Substitutions in a Minibinder Against an Aryl-Sulfate Sulfotransferase

The surface that this binder covers on its target, an aryl-sulfate sulfotransferase from Alphaproteobacteria, has two parts. One is a short strand running into a loop, and the other is an alanine-rich helix face together with the loop that precedes it. The binder is a helical protein of 93 residues.

Target sequence: MAVRKRSITIAGHRTSYSIEDAFQDGLATLADKEGLSVAALIARIDAQRPPDANLSSALRLYVLQAAREGRLADHAPTGQAPTGQDPPAPNAPHPR

Starting binder: SLEKMIKYIAKQADEYAKKRKPKEVMEEVTITMVIYFRENGFLHKVKTEKDFLKILKLIGKYSKDFKKILKGMSKKELKRNFKFFKSFQSPNQ

Folding the sequences together gives this model.
């Protein structure tokens, strides 16, 4: 399971984070359930995260908590192809 | 001033509309509003969906692309975007 660096631009602000594909798929599922784009969900999580947690950690914890609450069970995120709008960066040394 | 913020957000909305779907443009405009209203002490002055919609209409006066997007949005979609805006005002959510 490889960590991938990802970059998005939201409201003129570039945001990057590094998470595994399974967590990205979880974010996509959760965003769809709320009627939000993935970028919008990430922006909310970023705005609400504790100051001692970096964004990548906050995203993983968000997906983990949602899974523990059963919020991923009924929504099958079975996309097999990578999304075309956020090409993953080449594998880089593990970022923080 | 509020007018300067509205004009800036409208300019950004024109740029977003070149490369984003209408839903994403609305989301990005909403985030831009949060950033600039927070910086200028206006964030908590937007209390109701009516306040929010009035501001979106003002942005539409300075961006034809955004005006089209706003006119194409359902009331349910606008309410969802207002709830998204409000979520930045509360640390509990």
């Amino acid at each position: 399971m490889a960590v991938r660096k990802r970059s998005i631009t939201i409201a003129g602000h570039r945001t990057s984070y590094s998470i595994e594909d399974a967590f990205q798929d979880g974010l996509a599922t959760l965003a769809d359930k709320e009627g939000l784009s993935v970028a919008a969900l990430i922006a909310r999580i970023d705005a609400q995260r504790p100051p001692d947690a970096n964004l990548s950690s906050a995203l993983r914890l968000y997906v983990l908590q949602a899974a523990r609450e059963g919020r991923l069970a009924d929504h099958a995120p079975t996309g097999q192809a990578p999304t075309g709008q956020d090409p993953p960066a080449p594998n880089a040394p593990h970022p923080r | 001033s509020l007018e300067k913020m509205i004009k800036y957000i409208a300019k950004q909305a024109d740029e977003y509309a070149k490369k984003r779907k209408p839903k994403e443009v609305m989301e990005e405009v909403t985030i831009t509003m949060v950033i600039y209203f927070r910086e200028n002490g206006f964030l908590h002055k937007v209390k109701t969906e009516k306040d929010f919609l009035k501001i979106l209409k003002l942005i539409g006066k300075y961006s034809k692309d955004f005006k089209k997007i706003l006119k194409g949005m359902s009331k349910k979609e606008l309410k969802r975007n207002f709830k998204f805006f409000k979520s930045f005002q509360s640390p509990n959510q």

At the outset, binder helix 2 spans both parts. Its K23, E27 and E28 hydrogen bond to the target backbone at G35, S37 and A11, respectively, while its I31 rests against target I10, A11 and A43. Binder Y16, in helix 1, also meets A11. Helix 5 lays R80, F84, S87 and F88 along the target from G35 to Q48.

All structures and outcomes here are computed, reflecting a model's assessment of the interface rather than measurement. Each round modifies the parent sequence, meaning the best design so far, and is compared with it. Substitutions always refer to the binder.

Round 1. I31D puts a carboxylate in place of the isoleucine lying against target I10, A11 and A43, and Q93S shortens the terminal residue, which grazes target Q48. The variant is predicted to bind more weakly and is set aside. It has no reliably modelled pose, but the cost of burying a charge among nonpolar side chains is a likely explanation.

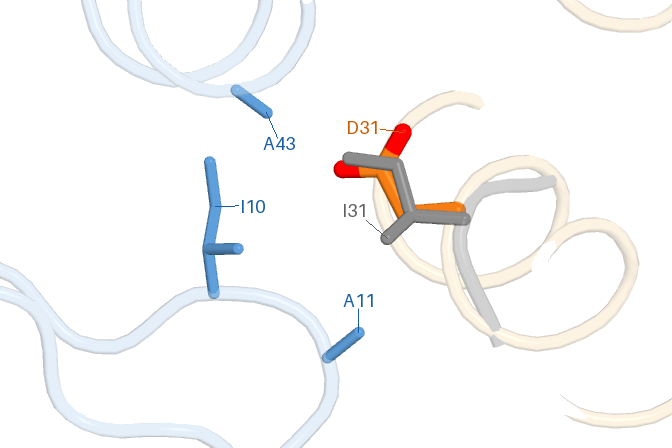
I31D overlaid on the parent's pose, with the old side chain in gray, the new one in orange and target I10, A11 and A43 in blue. Only one of the repeated predictions is pictured each time, with dashes for its possible hydrogen bonds; some don't hold up in repeat predictions, and the text doesn't count them.

Round 2. K23E reverses the charge of the lysine bonded to the backbone of target G35, while F88W enlarges the ring covering target A43, R44 and A47. Predicted affinity decreases, so the starting design remains the parent. The new contacts are uncertain. Glutamate cannot donate a hydrogen bond to a backbone carbonyl, and tryptophan may fit the helix face poorly, so either could be responsible.

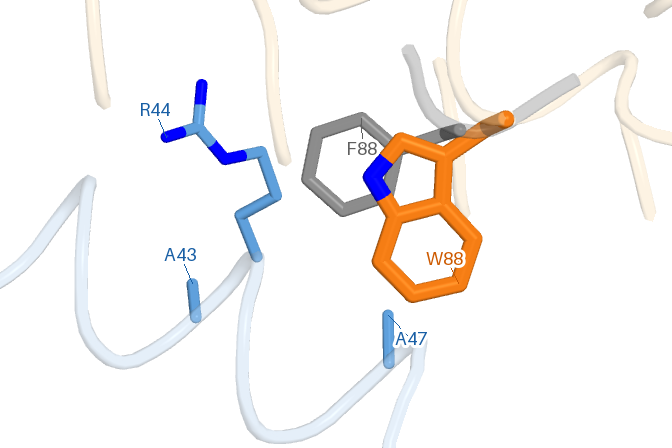
F88W superimposed on the parent's pose beside target A43, R44 and A47.

Round 3. E15K in helix 1 and T30I in helix 2 alter residues with no persistent target contact. The pair is predicted to stabilize the complex, and both enter the parent sequence. Neither new residue engages the target steadily, so contacts do not explain the gain. An effect on the binder's own fold or charge is possible.

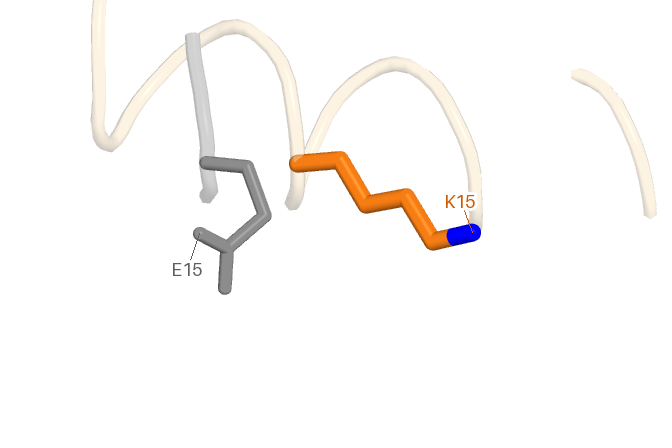
E15K, with no target residue near enough to be drawn.

Round 4. E28L replaces a glutamate that touches target I10 and bonds to the A11 backbone, and F88M replaces the ring resting on target R44 and A47. The modelled interface deteriorates sharply, and neither substitution is kept. No dependable pose emerges. The leucine side chain cannot hydrogen bond, and flexible methionine may cover the helix less well than a flat ring.

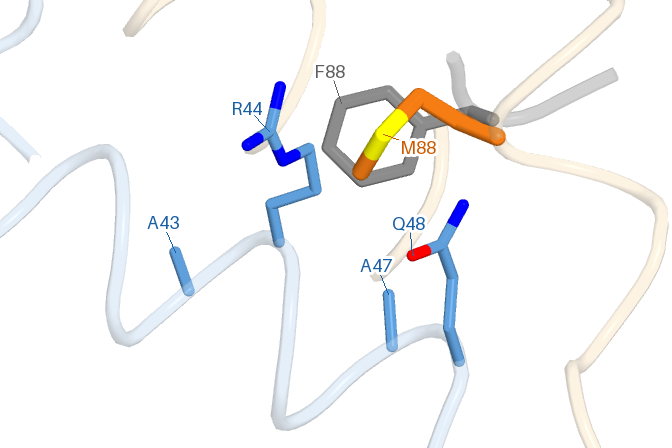
F88M with target A43, R44, A47 and Q48.

Round 5. E27F removes a carboxylate that hydrogen bonds to both the backbone and side chain of target S37 and lies against A40. R80K alters the residue leaning on target G35. This variant is predicted to bind far worse and is dropped. Its placement is unresolved, but phenylalanine cannot reproduce the polar bonds to S37, a plausible cause. Losing the arginine may also matter.

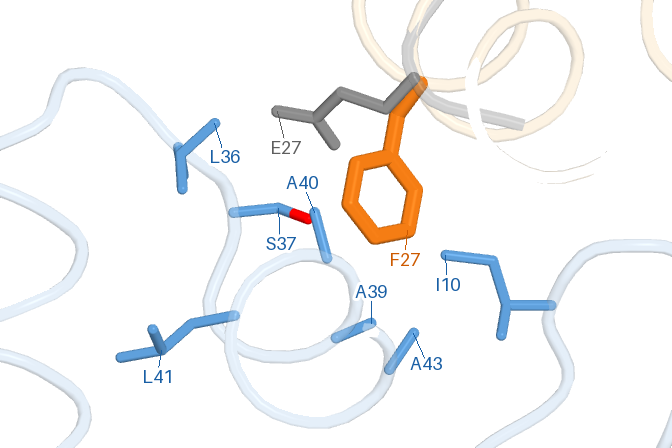
E27F laid onto the parent's pose near target L36, S37, A39 and A40.

Round 6. E28M and I31D change neighbors on helix 2 that both contact target I10 and A11. Predicted affinity falls steeply, and the parent stands. Although the model cannot place the variant with confidence, the chemistry suggests a double mismatch: a nonpolar group where the backbone offers a hydrogen bond, and a charge where the surface is nonpolar.

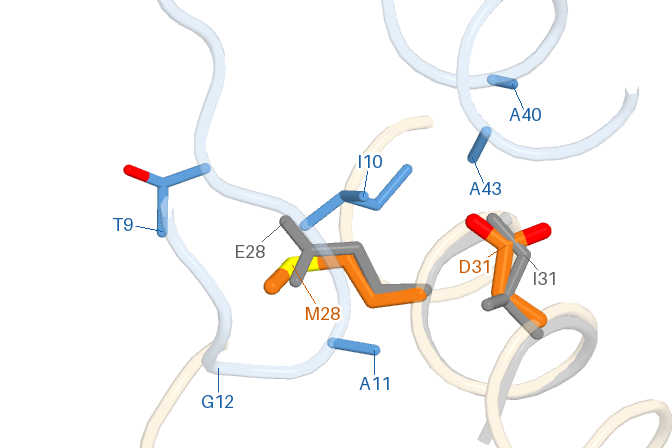
I31D and E28M on the parent's pose, with target T9 through G12, A40 and A43.

Round 7. F84M and F88V replace the helix 5 rings that cover target L36 and A40, and R44 and A47, respectively. Together they are predicted to destabilize the complex greatly, and are discarded. The new contacts cannot be assigned. Small alanines leave the target helix face open, and broad rings probably fill that space better than methionine or the short, branched valine.

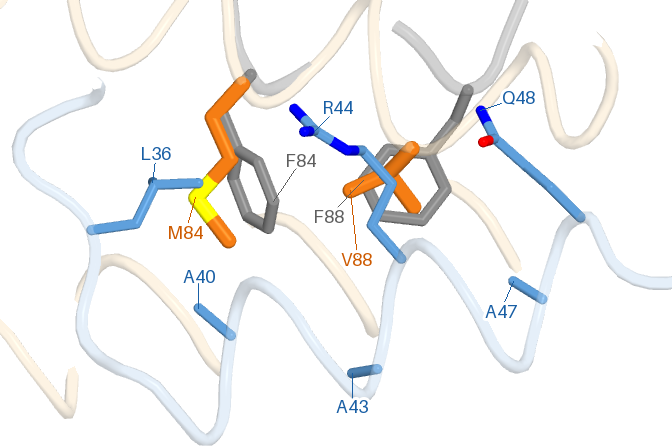
F88V and F84M overlaid on the parent's pose along target L36, A40, R44 and A47.

Round 8. E28A truncates the side chain that meets target I10 and the A11 backbone, while F84I changes the residue over target L36 and A40. Much weaker binding is predicted, and the parent is retained. With no settled pose to inspect, one can only infer that the missing hydrogen bond, the shorter reach of isoleucine, or both are at fault.

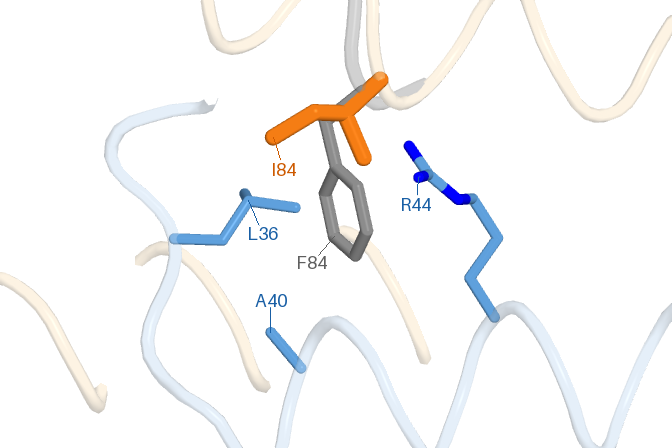
F84I placed on the parent's pose beside target L36, A40 and R44.

Round 9. R20H changes a loop arginine that, in the current parent, hydrogen bonds to the backbone of target T9. R38I changes a helix 2 arginine that only brushes target A47. The variant is predicted to bind much worse and is not pursued. Its pose is uncertain. Histidine may be too short to reach T9, though such peripheral contacts do not readily explain so large a loss.

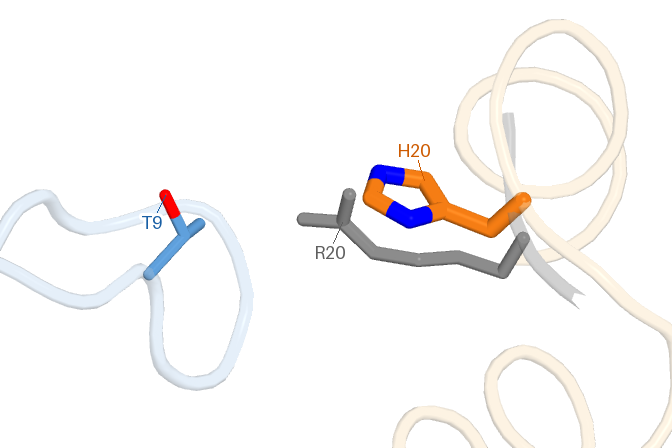
R20H with target T9.

Round 10. Q12K alters a helix 1 residue with no lasting target contact, and E28Q converts the carboxylate beside target I10 and A11 into an amide. Predicted affinity increases, and this variant becomes the parent sequence. K12 lightly touches target A11 and G12, and Q28 keeps the bond to the A11 backbone, although binder positions 28 and 31 both lose their packing against I10. Glutamine has the reach of glutamate and can both donate and accept hydrogen bonds, which may suit an uncharged loop. Its contribution cannot be separated from that of K12.

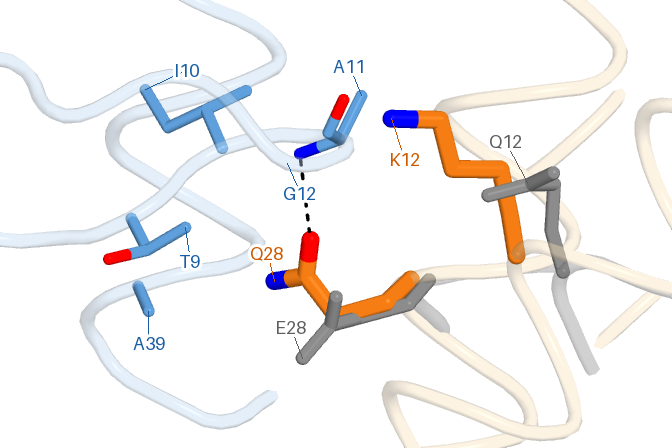
E28Q and Q12K with target T9, I10, A11 and G12.

Round 11. E27Q neutralizes the glutamate that bonds to target S37 and touches A40, and Q28M removes the amide bonded to target A11. The modelled interface deteriorates severely, so both are rejected. No trustworthy pose is available. Methionine, like leucine and alanine before it, probably forfeits the A11 bond. Position 27 may also need its charge, since S37 sits at the start of a helix, where an anion is generally favorable.

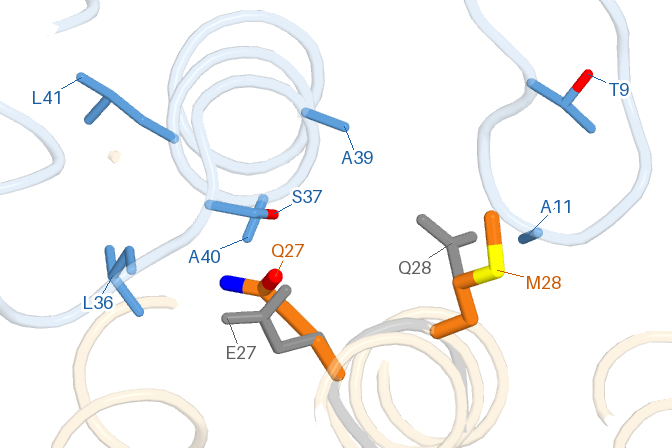
E27Q and Q28M superimposed on the parent's pose near target A11, S37 and A40.

Round 12. I35Q replaces a helix 2 isoleucine in glancing contact with target A11, and G60A changes a helix 3 residue that makes no regular contact. The variant is predicted to bind more tightly, and both substitutions are carried forward. Q35 still only skims A11 and A60 gains no partner, so contacts offer no explanation. Alanine may steady its helix, and glutamine may suit a partly exposed edge.

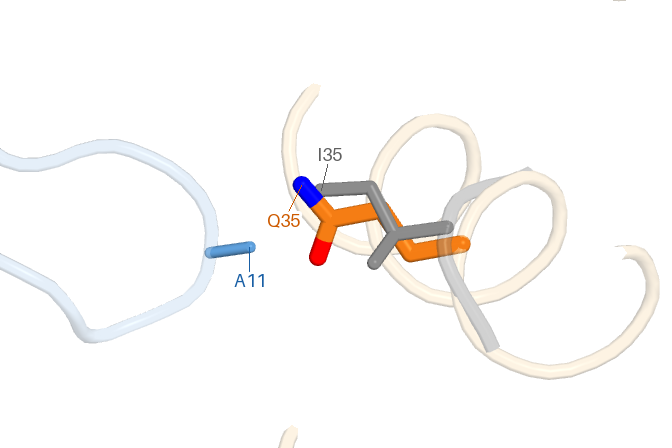
I35Q with target A11.

Round 13. Q28R puts a long cation in place of the amide bonded to the target A11 backbone, while F84M removes the ring over target L36 and A40. A large decrease in predicted affinity follows, leaving the parent unchanged. The binding geometry is unclear. Arginine can hydrogen bond but may be too large here, and F84M has now appeared in two unfavorable pairs, which suggests that the ring matters.

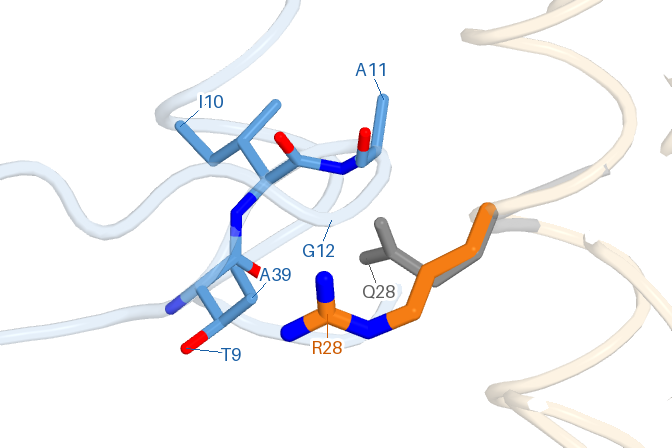
Q28R on the parent's pose, with target T9 through G12 and A39.

Round 14. T32Y enlarges a residue that scarcely reaches target A11. S87Y enlarges a serine that nestles against target R44 and hydrogen bonds to it, while its backbone bonds to target Q48. The pair is predicted to destabilize the complex strongly and is abandoned. The model finds no convincing arrangement, perhaps because one or both tyrosines crowd the interface.

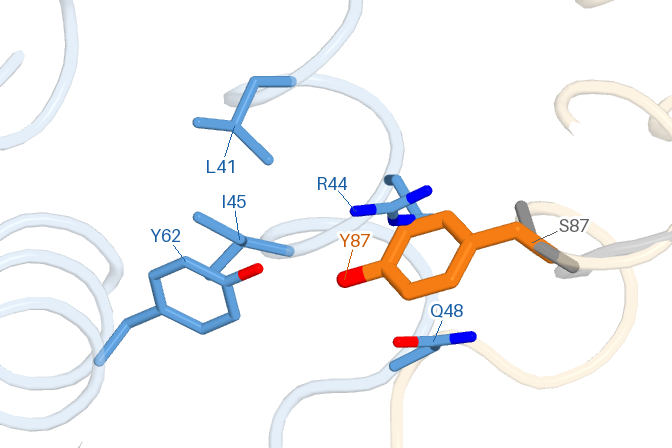
S87Y laid onto the parent's pose among target L41, R44, I45, Q48 and Y62.

Round 15. K23T shortens the lysine that bonds to the target G35 backbone and lies along L36, and K86R changes a helix 5 residue without a steady partner. The variant is predicted to bind worse and is not adopted. Neither new side chain holds a target contact. Binder S87 loses its bond to target R44, while binder R20 gains one to the target T9 backbone. Threonine is probably too short to reach the G35 loop.

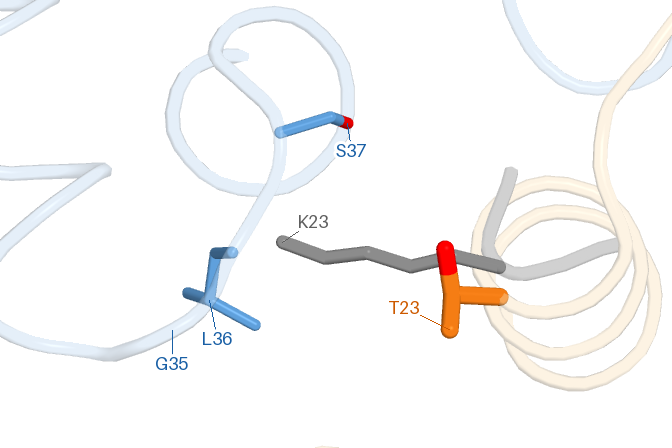
K23T with target G35, L36 and S37.

Round 16. K23N replaces the same lysine at target G35 and L36, and S87E replaces the serine beside target R44 and Q48. Predicted affinity decreases greatly, and the parent is kept. E87 forms a salt bridge with R44 and retains the backbone bond to Q48, but also approaches the like charge of target E34. N23 has no stable contact. Elsewhere, binder R20 gains a bond to target T9 and binder F88 meets target A43, while binder E27 loses its packing on target S37. Charge repulsion and the lost lysine contacts plausibly outweigh the new salt bridge.

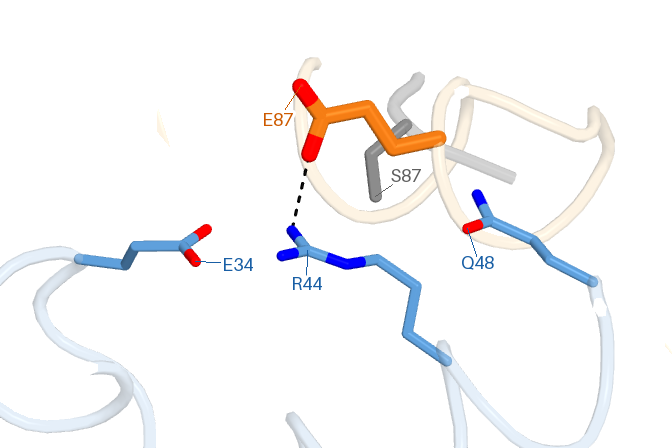
S87E with target E34, R44 and Q48.

The best design overall comes from round 12. It carries Q12K, E15K, E28Q, T30I, I35Q and G60A, has a confidently modelled interface, and is predicted to bind far better than the starting design.

Final binder: SLEKMIKYIAKKADKYAKKRKPKEVMEQVIITMVQYFRENGFLHKVKTEKDFLKILKLIAKYSKDFKKILKGMSKKELKRNFKFFKSFQSPNQ

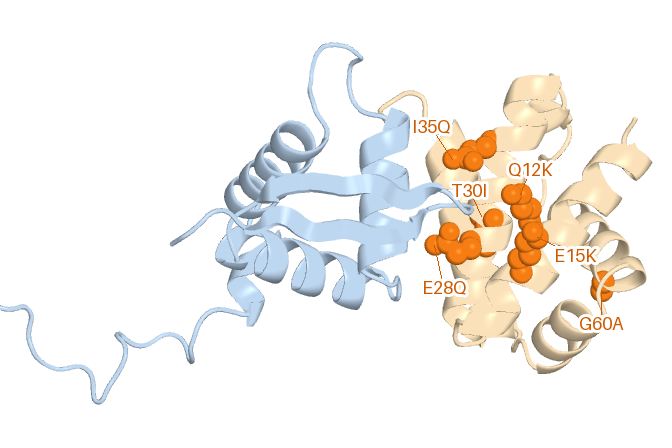
The whole final complex, with the target in pale blue, the binder in pale orange and side chains that differ from the start as orange spheres.

Because every round pairs two substitutions, the needs of individual positions remain inferences. At the target's loops, the predictions favor polar side chains that can reach the backbone: lysine at binder position 23 for G35, glutamate at 27 for S37, and glutamine at 28 for A11. Binder R80 adds a hydrogen bond to G35, and binder Y16 rests against A11. Over the nonpolar surface, they favor isoleucine at 31 against target I10 and A43, and phenylalanines at 84 and 88 across target L36, A40, R44 and A47, with a small serine at 87 beside R44 and Q48.

The predictions disfavor a negative charge at 31, nonpolar or oversized residues at 28, shorter residues at 23, bulky or acidic residues at 87, and replacement of E27, either phenylalanine, or the R20 and R38 pair. They favor keeping the central hydrogen bonds and aromatic packing, with conservative change at the interface and modest adjustments around it.